Side-chain recognition between a minibinder and a DUF2442 protein

The target was a bacterial DUF2442 domain-containing protein, in a sequence that may represent a single domain. Its binding site combined an exposed β-strand with neighbouring helices and loops, offering backbone hydrogen bonds, hydrophobic surface and charged side chains.

Target sequence: MSISPEPVAVRFDEDSFWVDLEDGRNLGIPLAWFPRLLHATPAQREAVSLSRAGLHWEEIDEDISIAGLIAGRGDQTRNRKKAA

Starting minibinder, 93 residues: MKVTMRIRKDSLSLIVIDEKGIKMVLVFDRKDPKPSKEDILEEMRGILKMFKAPEKDWKKVKKELEKFMKKYFVNGEVDPKVENEELVIIIPN

Here is the predicted structure of the unmutated complex.
Amino acid sequence: MSISPEPVAVRFDEDSFWVDLEDGRNLGIPLAWFPRLLHATPAQREAVSLSRAGLHWEEIDEDISIAGLIAGRGDQTRNRKKAA
Amino acid sequence: MKVTMRIRKDSLSLIVIDEKGIKMVLVFDRKDPKPSKEDILEEMRGILKMFKAPEKDWKKVKKELEKFMKKYFVNGEVDPKVENEELVIIIPN
């Protein structure tokens, strides 16, 4: 299995966010699955870091793995710093 | 739950919408890389896992996808002559 493609852009609409992948695929993801993004301000949503690891929003502590989403591994939001 | 595989001139789409209207979409470029039957099955299974669909629903979707792809794929790839076809599977609650 090849390495998951790198995200190259993220855009938001009212109920979804869309990820453009470097291999030309487009992934539409429901915001309802990511409450921190659903309730984030536009400025918070725009403050995203893109990498081969996925999408990272430091201010709202949201990390989304593209490989996990596409392969169905369910690697959604993890509260690693507050696991107490 | 409504599961759709849609073939268009330049794209293939996998679309899942549940009873609450929650929707996930994956769009492939048909030209490069061309998705294989195995790619389609793996990705749809992943989408259904995100919706927490039970195994019986995956088995039904898999069977229907395989029948649809048998009709419209040639040599493991979508037939270039097919530009407008759609499979719709309704899975009741």
């Amino acid at each position: 299995m090849s390495i998951s493609p790198e995200p190259v852009a993220v855009r938001f609409d009212e109920d979804s966010f869309w990820v453009d992948l470097e291999d030309g695929r487009n992934l539409g993801i429901p915001l309802a699955w990511f409450p921190r993004l659903l309730h984030a301000t536009p400025a918070q949503r725009e403050a995203v870091s893109l990498s081969r690891a996925g999408l990272h929003w430091e201010e709202i502590d949201e990390d989304i793995s593209i490989a996990g989403l596409i392969a169905g591994r369910g690697d959604q939001t993890r509260n690693r710093k507050k696991a107490a | 739950m409504k599961v759709t595989m849609r073939i268009r001139k330049d794209s293939l789409s996998l679309i899942v919408i549940d009873e609450k209207g929650i929707k996930m979409v994956l769009v492939f470029d048909r030209k490069d890389p061309k998705p294989s039957k195995e790619d389609i099955l793996e990705e749809m299974r992943g989408i259904l896992k995100m919706f927490k669909a039970p195994e019986k629903d995956w088995k039904k979707v898999k069977k229907e996808l395989e029948k649809f792809m048998k009709k419209y794929f040639v040599n493991g790839e979508v037939d270039p002559k097919v530009e407008n076809e759609e499979l719709v599977i309704i899975i009741p609650n």

All structures and effects on binding described here are a prediction model's presumably sensible estimates, and none was measured.

In the starting model, the binder's third strand paired with the target, binder V25 and V27 making backbone hydrogen bonds with target G28 and N26, respectively. Binder I22 and M24 from that strand, together with M50 and F51 from the first helix, gathered around target W33. Further along, binder L26 and F28 lay against target R25, which formed a salt bridge with binder E43. Each mutant was compared with the reference, the best design up to that point, and every substitution was in the binder.

The substitution F51V replaced a helix phenylalanine that rested on target W33. There was reason to expect much weaker binding from this mutant. It could not be placed on the target with confidence, so its contacts were unknown. Valine is much shorter than phenylalanine, and probably could not replace the ring's packing against the tryptophan.

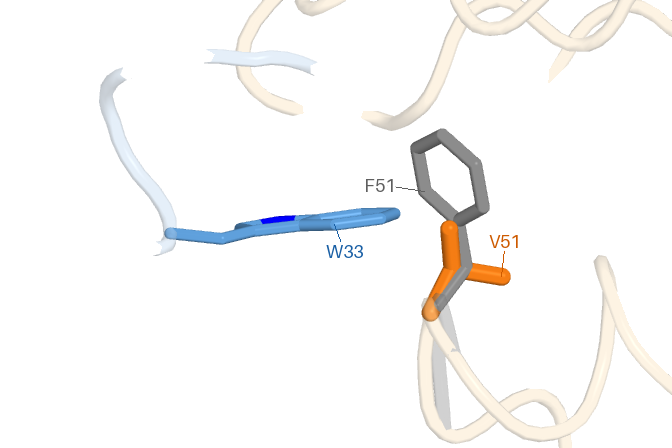
F51V laid onto the earlier design's pose beside target W33, with the old side chain gray, the new one orange and target residues blue. Each close-up shows one of several predicted models, with close polar atoms joined by dashes; a bond that most other predictions lack is treated as absent in the text.

V27Y altered a strand residue whose backbone was hydrogen-bonded to target N26. Introduced into the reference, it produced a large predicted loss in binding. No reliable arrangement of the complex emerged. Tyrosine has the same backbone groups as valine, so the difficulty presumably lay in accommodating its large ring beside the paired strands.

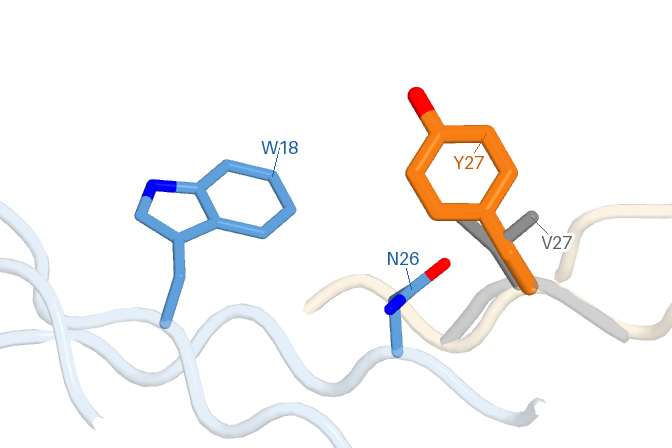
V27Y with target W18 and N26.

P33I replaced a loop proline that only grazed target D23. The computed call for binding was a large gain, and this mutant became the reference. The isoleucine packed against target R25 and the binder shifted its position, with binder D29 gaining a backbone hydrogen bond to target G24 and binder D32 settling against the same glycine. Removing the proline's constraint may have let the strand pairing extend, although this could not be separated from the benefit of the new side chain.

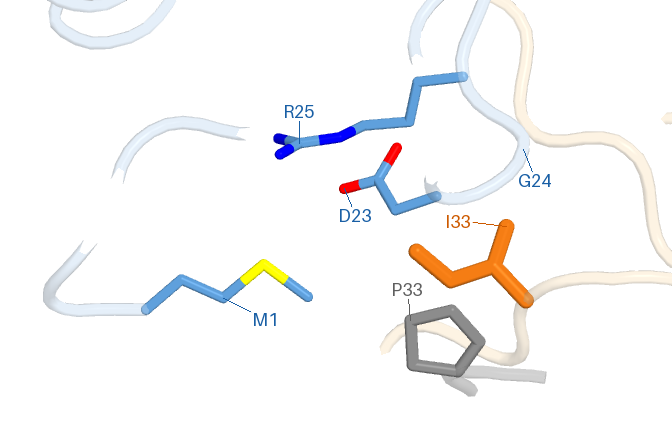
P33I with target M1, D23, G24 and R25.

M24T put a small polar residue in place of the strand methionine that contacted target W33. Binding was expected to be much weaker as a result. The model gave no dependable placement for the mutant. Threonine plausibly lacked the reach and hydrophobic surface that methionine brought to the tryptophan.

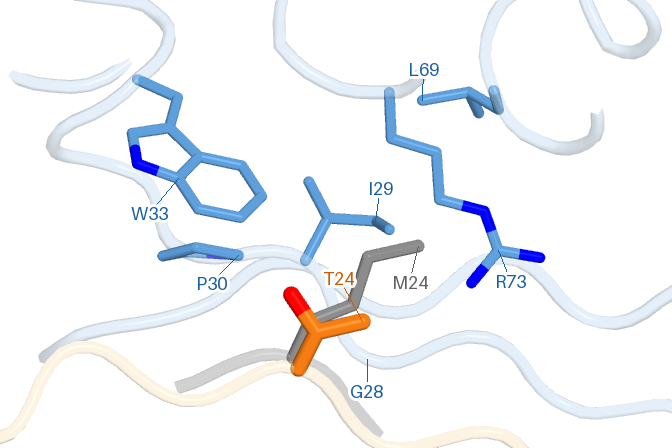
M24T with target G28, I29, P30, W33, L69 and R73.

M24I exchanged the same methionine, next to target W33, for another hydrophobic residue. In the reference, this produced a large loss in modelled binding. The bound arrangement was again uncertain. Hydrophobicity alone appeared insufficient: isoleucine and threonine both branch at the β-carbon, close to the backbone, and that shape may have fitted poorly here.

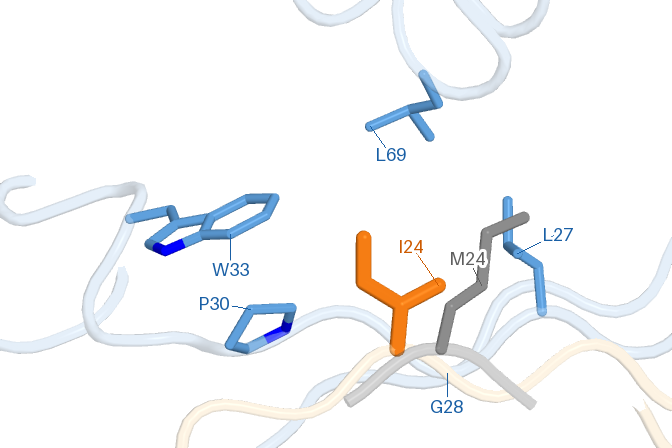
M24I with target L27, G28, P30, W33 and L69.

V25L lengthened a strand residue that lay on target W18 and shared a backbone hydrogen bond with target G28. The prediction for binding was a large loss. Leucine kept both interactions and also packed against target G28, while binder V27 reached target W18 and binder M50 lost contact with target L69. The added contacts were thus no guide to the outcome. Leucine favors a strand less than valine does, and may also have disturbed the seating of the binder.

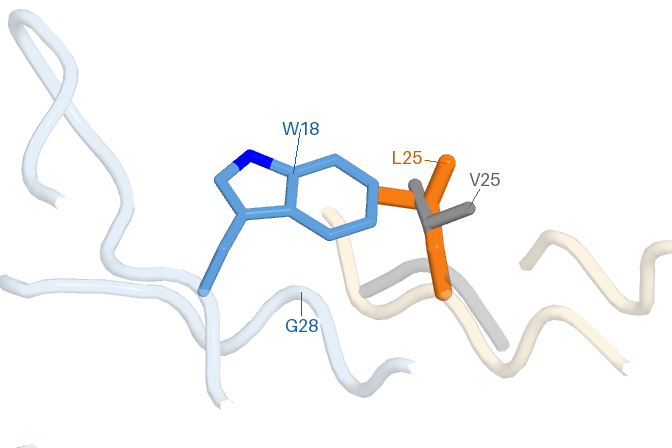
V25L with target W18 and G28.

V25H placed an imidazole ring at the same position, where valine met target W18 and G28. There was reason to expect weaker binding, though the loss was smaller than with leucine. Histidine retained the packing and the backbone hydrogen bond, so the contacts did not explain the decline. A preference for a compact, β-branched residue would fit both mutants.

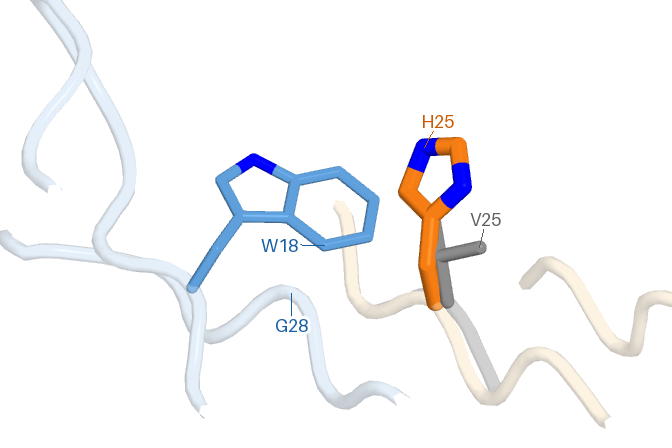
V25H with target W18 and G28.

M24L substituted leucine for the methionine lying against target W33. Introduced into the reference, it produced no net change in predicted binding and was not kept. Leucine touched target L27, P30 and W33, and binder E42 gained a salt bridge with target R73. Since leucine branches one carbon further out than its isomer isoleucine, the comparison suggested that this position needed a hydrophobic side chain that was slender near the backbone.

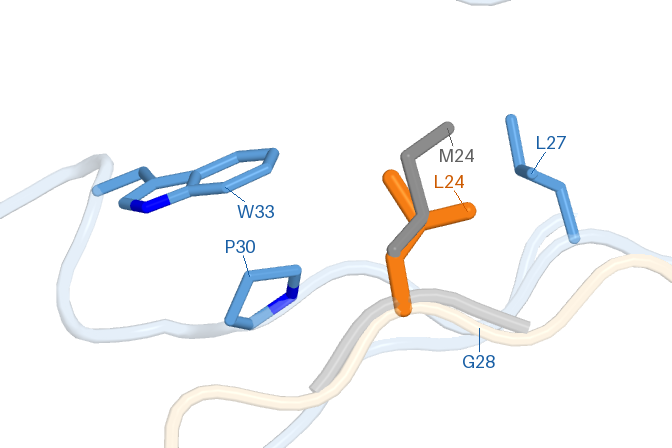
M24L with target L27, G28, P30 and W33, the old binder laid onto the new pose.

V25S and I33D were made together, replacing the valine that met target W18 and G28 and the loop isoleucine that lay on target R25. The computed call for the pair was a large loss in binding. The complex could not be modelled with confidence. Both substitutions removed hydrophobic surface, and any attraction between aspartate and the target arginine apparently did not compensate, but neither could be blamed individually.

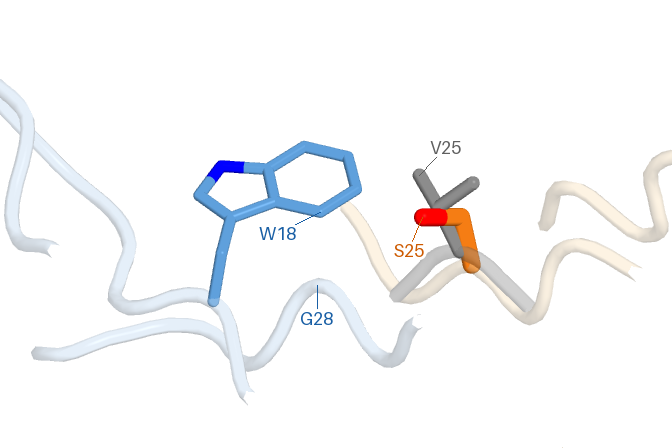
V25S laid onto the earlier design's pose, with target W18 and G28.

K23Y changed a strand lysine that made only glancing contact with target G28, I29 and P30. The mutant was expected to bind much more weakly. The tyrosine formed a hydrogen bond to target S16, while binder M50 lost its contact with target L69. Accommodating the ring may have cost more than the hydrogen bond returned, though the contacts left the size of the loss unexplained.

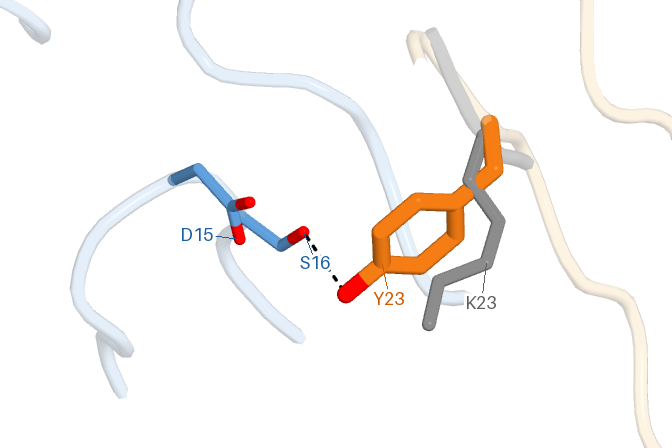
K23Y with target D15 and S16.

K49Y replaced a helix lysine that had no persistent contact with the target. Placed in the reference, it left modelled binding about the same and was not retained. The tyrosine merely brushed target R78, consistent with a tolerant position at the rim. Binder M50 parted from target L69 here too, suggesting that this separation alone did not account for the losses with V25L and K23Y.

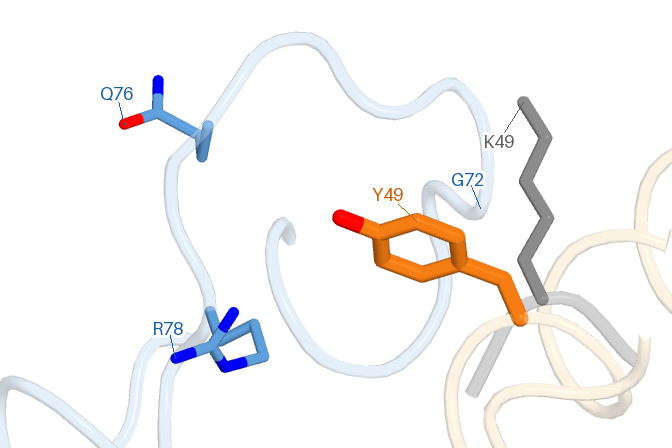
K49Y with target G72, Q76 and R78.

V27H and K49S together changed the valine paired with target N26 and the same uncommitted helix lysine. The predicted call was no change in binding, and the reference stood. Histidine preserved the backbone hydrogen bond and added packing against target N26, whereas serine found no lasting partner. A small ring seemed acceptable at binder position 27, although compensation between the substitutions could not be excluded.

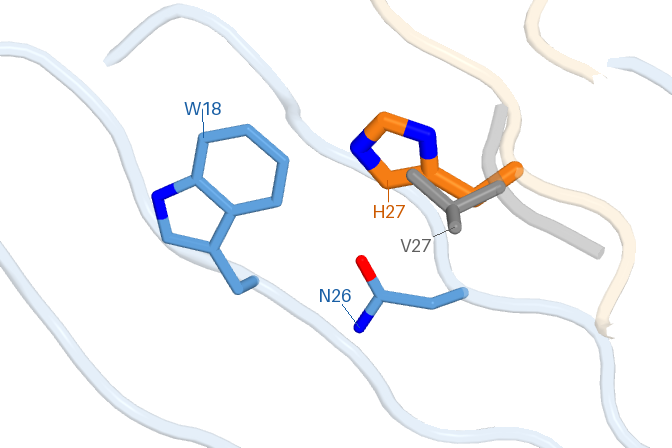
V27H with target W18 and N26.

E43W removed the helix glutamate that, in the reference, formed a salt bridge with target R25 and touched target I70. There was reason to expect that this weakened binding. Tryptophan lay against both residues but could not supply the charge pairing, and binder D32 lost contact with target G24. A larger nonpolar surface was apparently a poor exchange for a carboxylate beside the arginine.

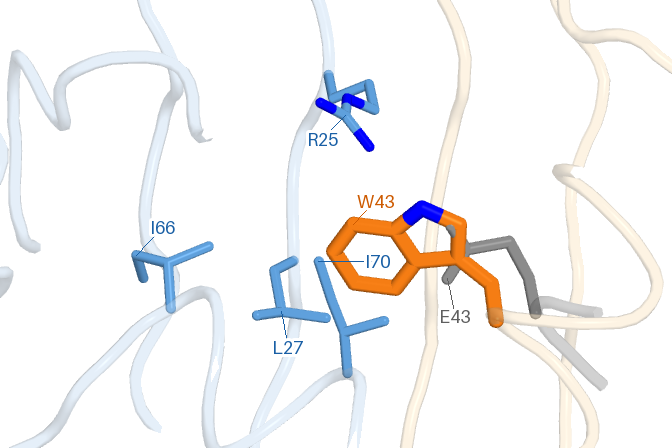
E43W with target R25, L27, I66 and I70.

V27W introduced an indole at the strand position hydrogen-bonded to target N26. In the reference, it produced a large loss in computed binding. The backbone bond survived and the ring packed on target N26, but binder D32 no longer lay against target G24. Taken with the tyrosine and histidine mutants, this suggested a size limit at binder position 27.

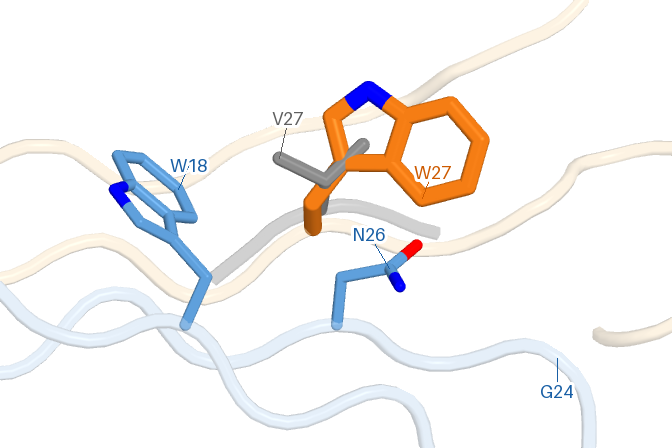
V27W with target W18, G24 and N26.

F28G removed the strand side chain whose phenyl ring lay against target R25. The prediction for binding was a gain, and the mutant became the reference, carrying P33I with it. Glycine scarcely contacted the arginine, and binder D29 and D32 lost their interactions with target G24. In exchange, binder M24 reached target L69, binder I33 reached target D23, and binder K49 reached target G72. Removing the ring may have allowed a better fit elsewhere along the interface.

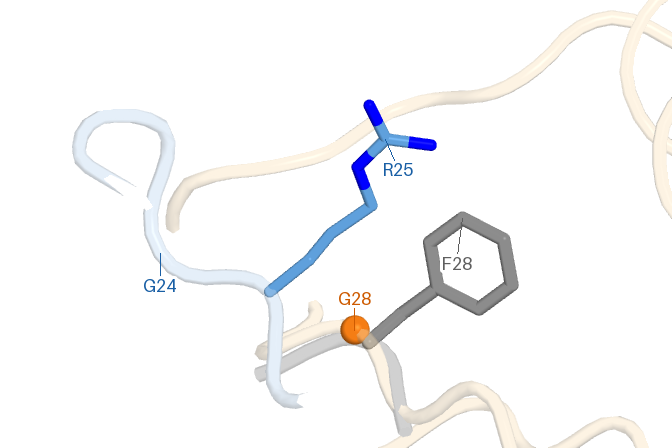
F28G with target G24 and R25.

L26T and G28Y were then combined, replacing a strand leucine that touched target R25 and L27 and the glycine that skimmed target R25. Stronger binding was expected, and both substitutions passed into the new reference. Threonine kept the leucine's partners, and tyrosine restored packing on target R25. Binder D29 regained its backbone hydrogen bond with target G24, binder I33 traded target R25 for G24, and binder M24 and M50 both lost target L69.

Threonine's preference for strands and the tendency of tyrosine to lie against arginine were both plausible contributors, but neither substitution was examined alone. The result did caution against reading F28G as a general rejection of aromatic rings at that position.

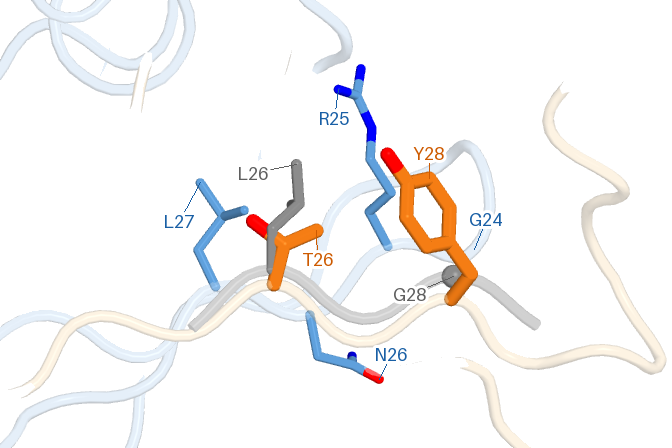
L26T and G28Y with target G24, R25, N26 and L27.

D32T altered a loop aspartate in marginal contact with target D23 and G24. Introduced into the reference, it produced no net change in predicted binding and was not adopted. Threonine settled against target G24, and binder M50 gained contact with target R73. These peripheral contacts probably contributed little.

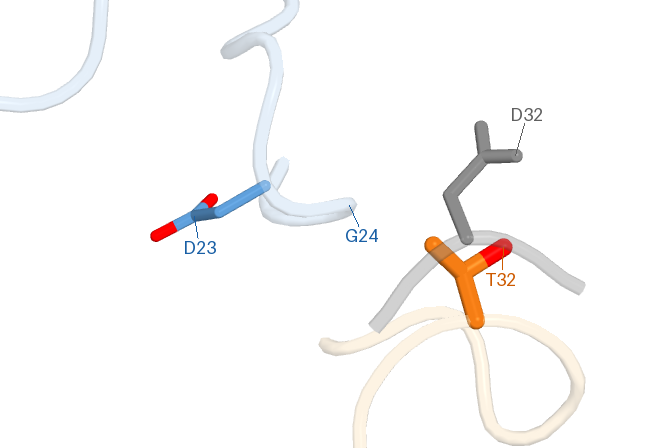
D32T with target D23 and G24.

I22V shortened a strand residue that rested on target P30 and W33. The computed call for binding was no change, and isoleucine was kept. Valine maintained both contacts, suggesting that the extra carbon of isoleucine was dispensable.

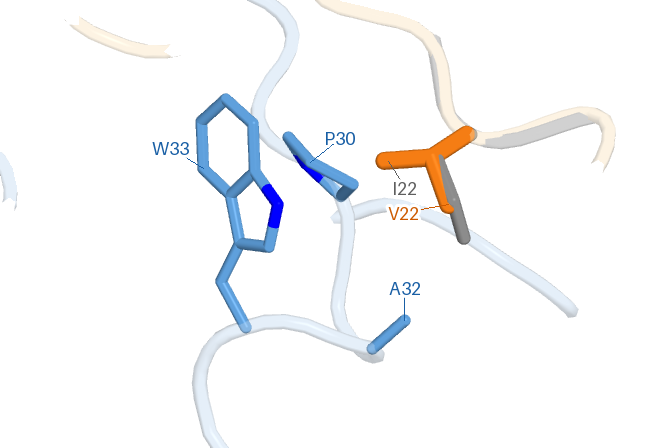
I22V with target P30, A32 and W33.

The best design overall was the reference established by L26T and G28Y. It differed from the start by L26T, F28Y and P33I, had a confidently modelled interface, and was predicted to bind far better than the starting design.

Final sequence: MKVTMRIRKDSLSLIVIDEKGIKMVTVYDRKDIKPSKEDILEEMRGILKMFKAPEKDWKKVKKELEKFMKKYFVNGEVDPKVENEELVIIIPN

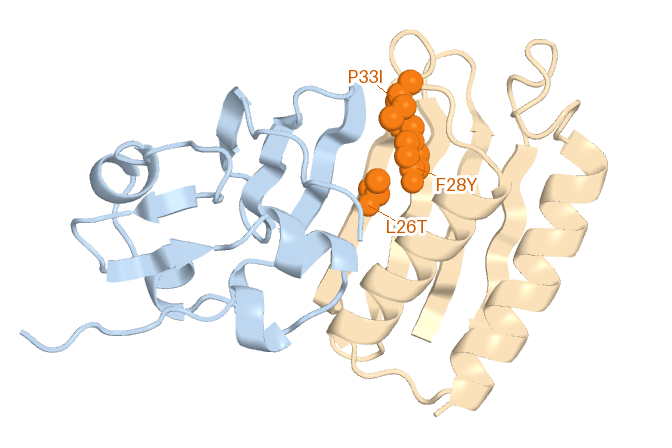
The whole final complex, with the target pale blue, the binder pale orange and the side chains that differ from the start as orange spheres.

For this target, the predictions favored a binder strand paired through the backbone of positions 25, 27 and 29 with target G28, N26 and G24, beside a hydrophobic cluster around target W33. In that cluster they favored isoleucine or valine at binder position 22, methionine or leucine at 24, and phenylalanine over valine at 51, with binder M50 contributing contacts but never varied. Valine was the best residue tried at binder position 25, against target W18. Around target R25 and the residues just before it, the favored binder combination was glutamate at 43, threonine at 26 together with tyrosine at 28, and isoleucine in place of proline at 33. Binder positions 32 and 49 appeared more permissive.

The predictions disfavored β-branched residues at binder position 24, leucine or histidine at 25, tyrosine at 23, large aromatic rings at 27, and tryptophan in place of the charge at 43. Added contacts often brought no predicted benefit, and side chains were best judged by how their shape suited the paired strands and the packing around them.